The nanobody covers a largely helical surface of its target, S-adenosylmethionine decarboxylase from Bacteroidota, where a small hydrophobic patch is bordered by polar and charged side chains. Every structure and binding effect here, however plausible, is computed rather than measured.

Target sequence: MVANLAVTDLSKLTGFESFKNFIDMLVDQHNLCKVGEVYHDFQNGGYTGVVCLTESHLSIHTWPENQYLTFDVFLSNHLKDNRPVTRLLYQRVKEYFKATVLFEQIIDR

Starting nanobody: EVQLVESGGGLVQAGGSLRLSCVASGIIIIDSDMAWYRQPPGNERDWVATIYGEDLTYADSVKGRFTVSRDNAKNTLYLQMNSLEPEDTATYYCWDVFDDIWGQGTLVTVSS

Folding the sequences together gives this model.
Amino acid sequence: MVANLAVTDLSKLTGFESFKNFIDMLVDQHNLCKVGEVYHDFQNGGYTGVVCLTESHLSIHTWPENQYLTFDVFLSNHLKDNRPVTRLLYQRVKEYFKATVLFEQIIDR
Amino acid sequence: EVQLVESGGGLVQAGGSLRLSCVASGIIIIDSDMAWYRQPPGNERDWVATIYGEDLTYADSVKGRFTVSRDNAKNTLYLQMNSLEPEDTATYYCWDVFDDIWGQGTLVTVSS
């Protein structure tokens, strides 16, 4: 899943810590295993993040000045069908940001 | 300002039951996505349960023993804990998922 999202409430586009806590809950809830992560706050208030999971990854980048973010989630389907979990994670992220979809694409890999 | 206050913790023997309460102000519990976490002594916080919209999910270690509920009139989230085990000993926290607000926690001690 790859997406470009627009938001009107900018409060979640600044400071990565709340997003990190939200993602950590989703990882636990869906029995995913985090093996590493990197988050960075920019001086303009936006942030970037990559979370590495045992079977996949997700990434985010926010631009508060453009009221905009990019989000990508990939879960491997090699051992089991993770498409339902991938879609649910994405739906939860849209709800977290109260986002309007500018672009989204599901890519089978 | 959002505030969450947990209560109902205490000392209980293995096999016993407790009900924890999380009273909210500044938010409406029925409209909020909430979670319970616990922190065993000397360990990291562990996810216990989430109520997200109409969805209730539980960690495998508590399924069938713990139940989450809400009382809208009291603006309160509950965690009913049955068949308690010594491994359930922890400080229990409620969490407002979207506001990223934690309560102060309530200690549960399960003796063998």

Numbering is sequential along each chain, with no antibody scheme. Target residues are always marked as such; all others belong to the binder.

At the start, Thr50 in CDR2 and Trp95, Val97 and Phe98 in CDR3 cover the patch formed by target Phe22, Met25 and Tyr96. Framework Trp47 lies against target Asp28 and Gln29, and Thr57 hydrogen-bonds to the latter. Tyr52 and Asp55 meet target Arg92, while Asp100 hydrogen-bonds to target Ser18 and Asn21. Each round edits the incumbent, the best design so far.

## Round 1

Problem: Rank p.Gly53Lys/p.Phe98Tyr against the starting design: which is predicted to bind more strongly?

Solution: The variant appears stronger in the prediction and becomes the incumbent. In CDR2, Gly53 has no lasting contact, whereas Lys53 forms a salt bridge with target Glu95. Tyr98 keeps the backbone hydrogen bond to target Lys12 and the packing against target Tyr96, but leaves target Phe22 and Glu95. Asp33 in CDR1 also gains a salt bridge to target Arg92. Better charge pairing may explain the gain, though neither edit is isolated.

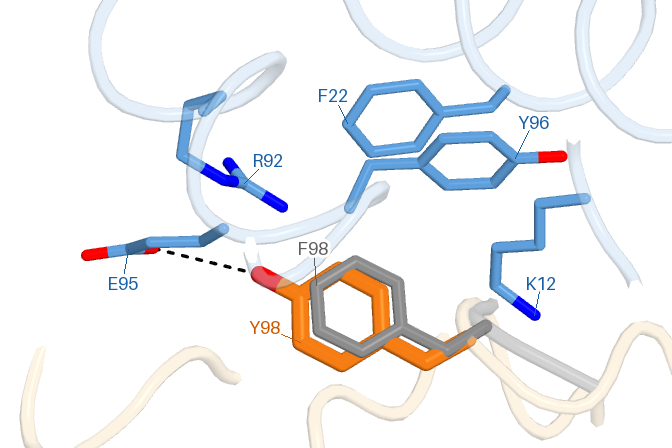
The p.Phe98Tyr edit, old side chain gray and new orange, with target Lys12, Phe22, Glu95 and Tyr96 in blue. The close-ups each come from a single predicted structure, whose polar contacts are dashed; some don't hold up in repeat predictions, and the text doesn't count them.

## Round 2

Problem: Is p.Lys53Ser/p.Thr57Ala deleterious to predicted binding?

Solution: Yes, it is deleterious, and the incumbent stays. Short, neutral Ser53 gives up the salt bridge to target Glu95. Ala57 still touches target Gln29 but lacks threonine's hydroxyl and loses the hydrogen bond. Either CDR2 loss could account for the decline.

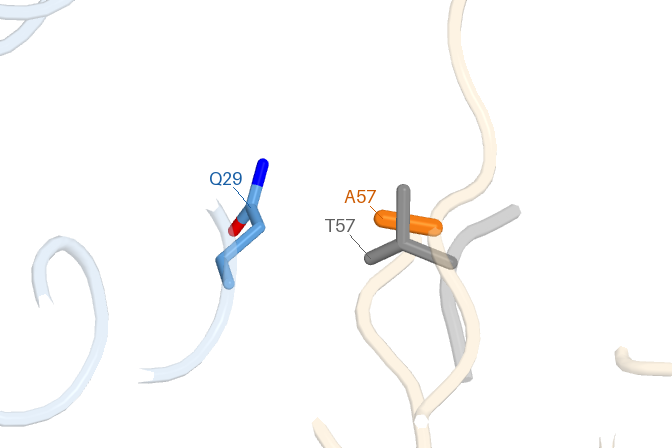
The p.Thr57Ala edit beside target Gln29.

## Round 3

Problem: What happens to binding with p.Asp33Ser/p.Val97Trp?

Solution: Predicted binding gets much weaker, and the edits are dropped. In the incumbent, Asp33 pairs with target Arg92 and Val97 rests on target Phe22 and Met25. The variant cannot be placed reliably on the target, so its contacts are unknown. Serine removes a charge, and tryptophan may be too bulky for valine's space.

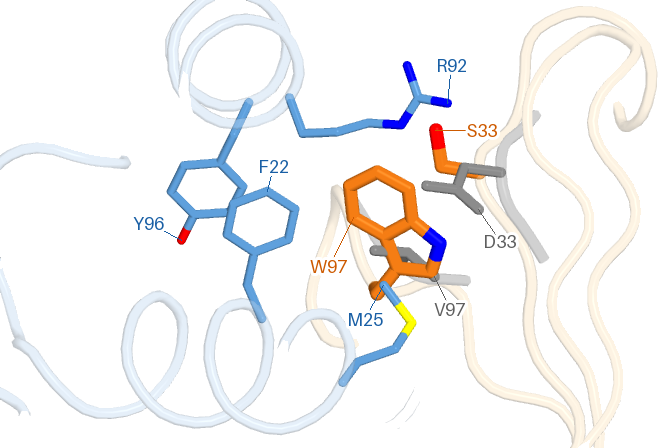
The p.Asp33Ser/p.Val97Trp edits with target Phe22, Met25, Arg92 and Tyr96.

## Round 4

Problem: Is the p.Asp33Leu/p.Val97Ile variant worse at binding than the incumbent?

Solution: Yes, it is predicted to be far worse, with no trustworthy bound arrangement. Leucine cannot reproduce the salt bridge from Asp33 to target Arg92, and isoleucine adds a carbon where Val97 already meets target Phe22 and Met25. Crowding by either branched side chain is possible, but their effects cannot be separated.

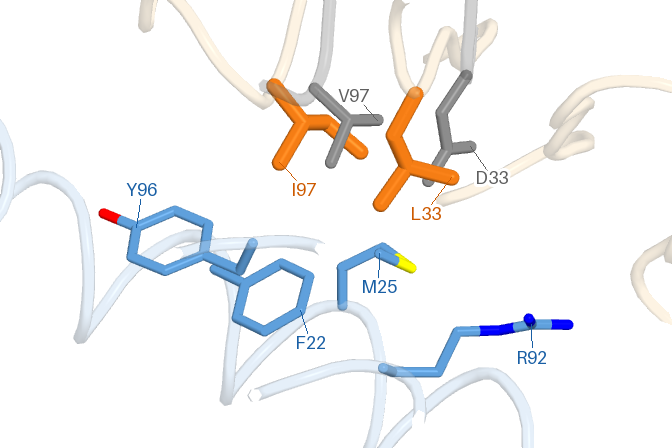
The p.Asp33Leu/p.Val97Ile edits near target Phe22, Met25, Arg92 and Tyr96.

## Round 5

Problem: Rank p.Asp33Leu/p.Tyr52Phe against the incumbent: which binds more strongly?

Solution: The incumbent is predicted to bind far more strongly. The variant finds no convincing placement, and it lacks both the carboxylate that pairs with target Arg92 and the hydroxyl of Tyr52, a residue that hydrogen-bonds to target Glu95. Leu33 now features in two large losses, which makes it suspect, although it has a partner edit each time.

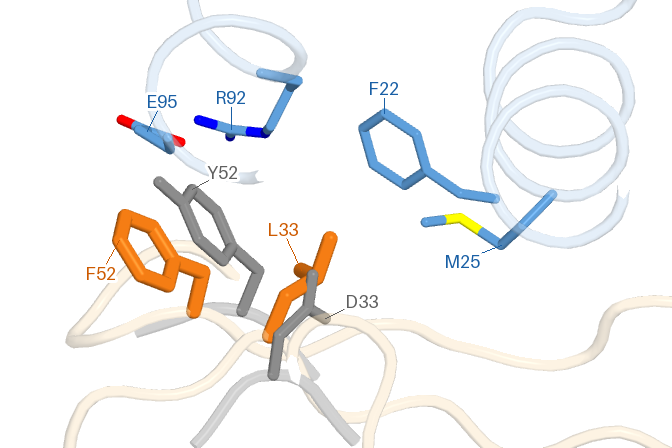
The p.Asp33Leu/p.Tyr52Phe edits with target Phe22, Met25, Arg92 and Glu95.

## Round 6

Problem: Is p.Tyr52Phe/p.Tyr98Trp deleterious to binding?

Solution: Yes, it is modelled as deleterious and is set aside. Phe52 lies against target Met25 and Arg92 but loses the hydrogen bond to target Glu95. Trp98 retains tyrosine's contacts and adds target Phe22 and Glu95. Meanwhile, the salt bridges made by Asp33 and Lys53 both disappear. The extra packing apparently fails to repay these polar losses.

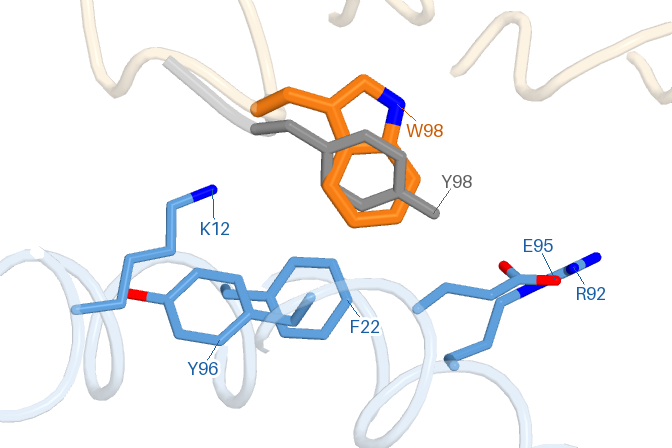
The p.Tyr98Trp edit among target Lys12, Phe22, Glu95 and Tyr96.

## Round 7

Problem: What happens to binding if we go with p.Asp33Met/p.Thr57Pro?

Solution: Predicted binding improves, and both edits enter the incumbent. Met33 exchanges the salt bridge with target Arg92 for contact with target Phe22 and Met25. Pro57 stays against target Gln29 without a hydrogen bond. Elsewhere, Asp55 pairs with target Arg92 and Tyr52 gains packing against target Glu95. Flexible, unbranched methionine may fit the hydrophobic patch in a way leucine cannot, though the gain belongs to the pair of edits.

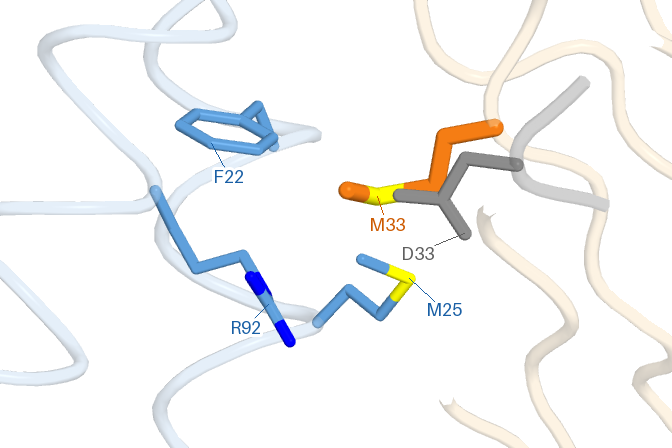
The p.Asp33Met edit beside target Phe22, Met25 and Arg92.

## Round 8

Problem: Is the p.Thr50Ile/p.Tyr52His variant a worse binder than the incumbent?

Solution: Yes, it is computed to be worse. Ile50 touches target Met25 as threonine does, while the smaller His52 keeps target Arg92 but loses target Glu95. Trp47 and Trp95 gain contacts, yet Asp100 loses its packing against target Ser18 and its hydrogen bond to target Asn21. These CDR2 edits may shift the binder enough to disturb CDR3.

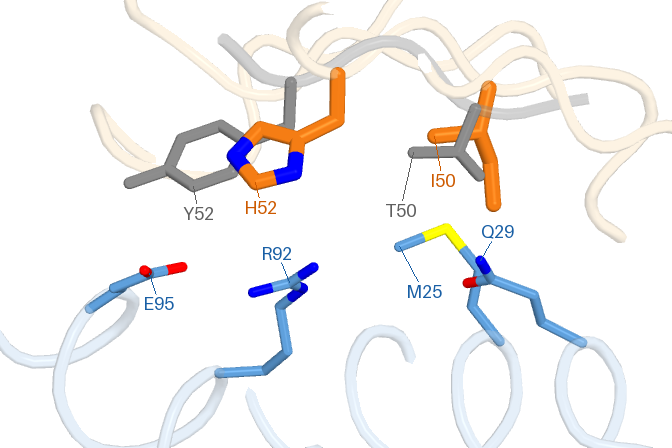
The p.Thr50Ile/p.Tyr52His edits with target Met25, Gln29, Arg92 and Glu95.

## Round 9

Problem: Rank p.Ala35Met/p.Asp100Tyr against the incumbent: which is the stronger binder?

Solution: The incumbent is, by a wide predicted margin, and no dependable complex emerges for the variant. Ala35 in CDR1 only grazes target Met25, but that need not mean there is room for methionine. Tyr100 puts a large ring where aspartate hydrogen-bonds to target Ser18 and Asn21. Either enlargement could obstruct the fit.

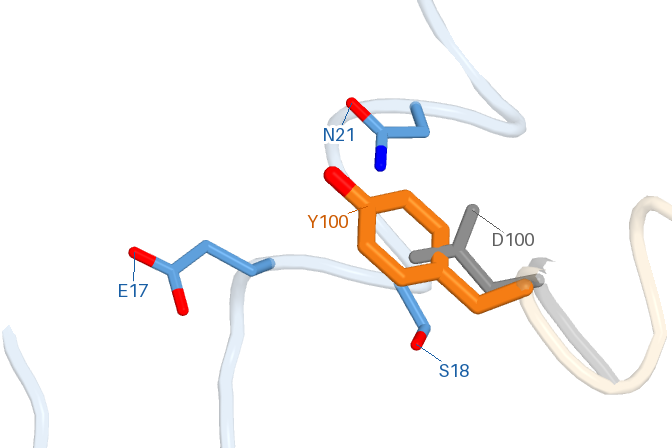
The p.Asp100Tyr edit laid onto the earlier design's pose, near target Glu17, Ser18 and Asn21.

## Round 10

Problem: Is p.Tyr98Thr/p.Asp100Glu deleterious to binding?

Solution: Yes, the predicted damage is severe, and the variant's position on the target is uncertain. Threonine removes the ring that rests against target Tyr96. Glutamate preserves the charge of Asp100, but its extra length may misalign the hydrogen bonds to target Ser18 and Asn21.

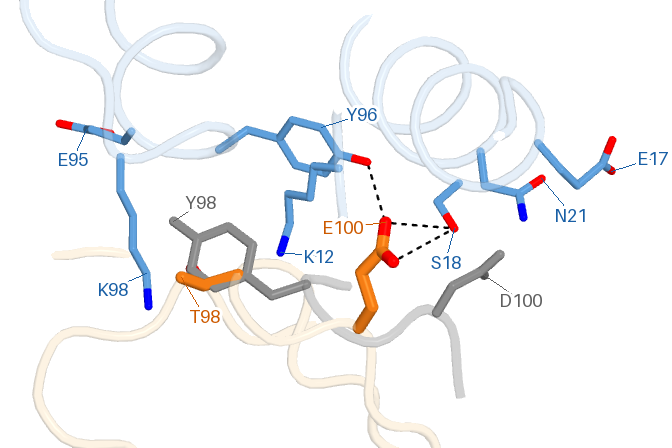
The p.Tyr98Thr/p.Asp100Glu edits with target Lys12, Ser18, Asn21 and Tyr96.

## Round 11

Problem: What happens to binding with p.Tyr98Phe/p.Asp100Asn?

Solution: Predicted binding is roughly unchanged, so the incumbent stays. Phe98 keeps target Tyr96, adds packing against target Glu95 and makes the backbone hydrogen bond to target Lys12, which the current incumbent lacks. Asn100 loses aspartate's hydrogen bonds and merely brushes target Ser18. Gains and losses may cancel, or both conservative edits may simply be tolerated.

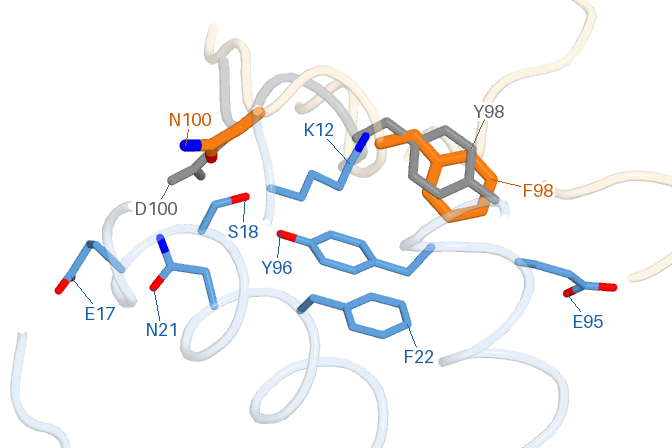
The p.Tyr98Phe/p.Asp100Asn edits with target Lys12, Ser18, Asn21, Glu95 and Tyr96.

## Round 12

Problem: Is the p.Thr50Glu/p.Pro57Val variant worse at binding than the incumbent?

Solution: Yes, it is expected to be much worse, and its contacts cannot be assigned. In the incumbent, Thr50 meets target Met25 and Pro57 meets target Gln29. Burying a charged glutamate against methionine is a likely cost, because the carboxylate must shed water, though valine may also contribute.

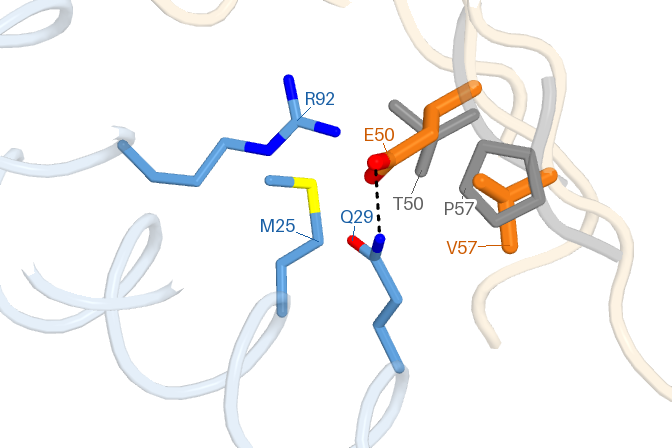
The p.Thr50Glu/p.Pro57Val edits near target Met25, Gln29 and Arg92.

## Round 13

Problem: Rank p.Pro57Glu/p.Asp100Phe against the incumbent: which binds more strongly?

Solution: The prediction heavily favors the incumbent and gives the variant no credible binding mode. Phenylalanine cannot supply aspartate's hydrogen bonds to target Ser18 and Asn21, and it is much bulkier than the asparagine of round 11. Glu57 introduces a charge beside target Gln29, where nearby target Asp28 might repel it.

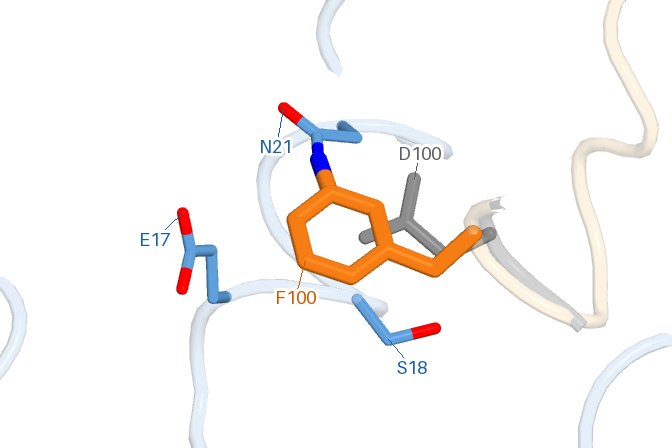
The p.Asp100Phe edit beside target Glu17, Ser18 and Asn21.

## Round 14

Problem: Is p.Trp95Phe/p.Tyr98Asp deleterious to binding?

Solution: Yes, it is predicted to be highly deleterious, leaving no reliable complex to inspect. Trp95 spans target Asn21 and Met25, and Tyr98 leans on target Tyr96. Shrinking one ring and replacing the other with a carboxylate probably strips much of the hydrophobic cover that CDR3 provides.

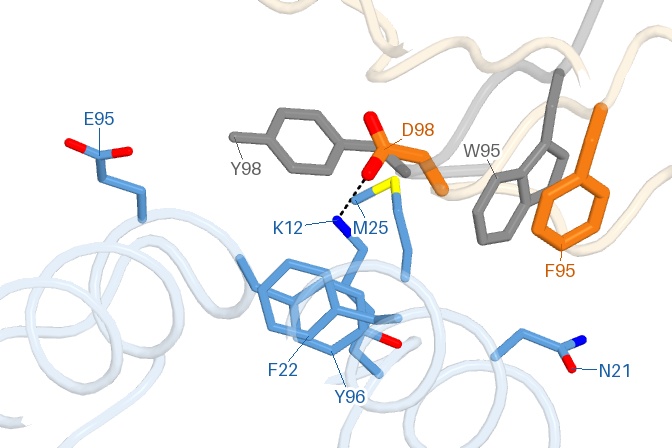
The p.Trp95Phe/p.Tyr98Asp edits with target Asn21, Phe22, Met25 and Tyr96.

## Round 15

Problem: What happens to binding if we go with p.Tyr98Glu/p.Asp100Leu?

Solution: Modelled binding gets far weaker, and the bound geometry is unresolved. Glutamate replaces the ring against target Tyr96 with a negative charge near target Glu95, while leucine offers no hydrogen-bonding group to target Ser18 and Asn21. Both side chains seem mismatched to their surroundings.

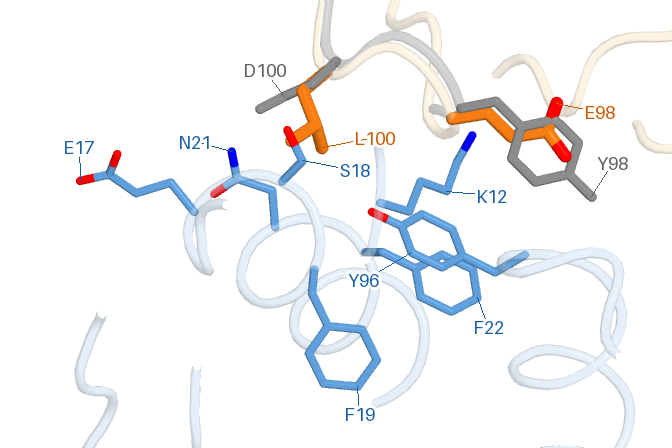
The p.Tyr98Glu/p.Asp100Leu edits laid onto the earlier design's pose, with target Ser18, Asn21, Phe22 and Tyr96.

## Round 16

Problem: Is the p.Pro57Ser/p.Val97Ser variant worse at binding than the incumbent?

Solution: No, it is predicted to be better and becomes the incumbent. Ser57 keeps the packing against target Gln29 and restores the hydrogen bond that proline lacks. Ser97 retains target Phe22 but lets go of target Met25. Met33 now also reaches target Arg92, and Tyr98 reaches target Phe22. The restored hydroxyl may help, and a smaller residue 97 may let its neighbors settle closer, but neither edit is tested alone.

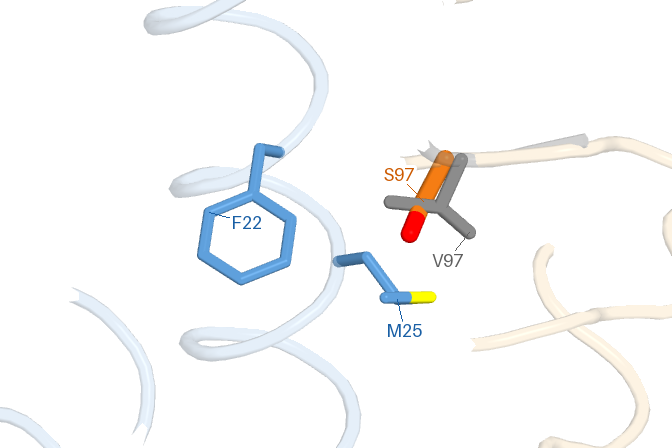
The p.Val97Ser edit beside target Phe22 and Met25.

## Round 17

Problem: Rank p.Ile29Val/p.Asp31Glu against the incumbent: which binds more strongly?

Solution: Neither; they look equivalent in the prediction, and the incumbent stays. These CDR1 positions make no persistent contact with the target before or after, which probably explains why conservative edits matter so little here.

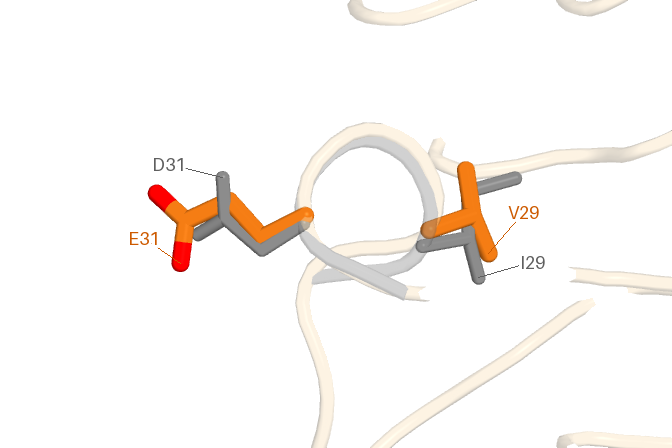
The p.Ile29Val/p.Asp31Glu edits, with no target residue close enough to draw.

## The resulting design

The best design is the round 16 variant, which is predicted to bind far better than the start, with moderate confidence in its interface. It carries p.Asp33Met/p.Gly53Lys/p.Thr57Ser/p.Val97Ser/p.Phe98Tyr.

Final nanobody: EVQLVESGGGLVQAGGSLRLSCVASGIIIIDSMMAWYRQPPGNERDWVATIYKEDLSYADSVKGRFTVSRDNAKNTLYLQMNSLEPEDTATYYCWDSYDDIWGQGTLVTVSS

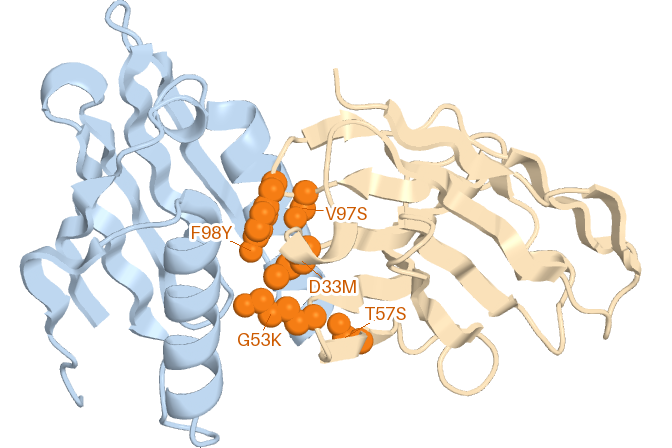
The final complex, target pale blue and binder pale orange, with side chains that differ from the start as orange spheres.

The predictions favor a binder that covers target Phe22, Met25 and Tyr96 without crowding them: flexible Met33, small uncharged residues at 50 and 97, Trp95, and tyrosine or phenylalanine at 98. Around that center they favor matched polar partners: a hydroxyl at 57 for target Gln29, Tyr52 for target Glu95, Asp55 for target Arg92, and a short polar residue at 100, where aspartate bonds to target Ser18 and Asn21. Framework Trp47 supplies packing against target Asp28 and Gln29. Lys53 is retained, although its salt bridge is absent from the final model.

Because the edits come in pairs, these individual preferences remain inferences. The predictions disfavor variants with leucine at 33, extra bulk at 35, 97 or 100, a charge at 50, a replacement for Tyr52, or no aromatic ring at 98.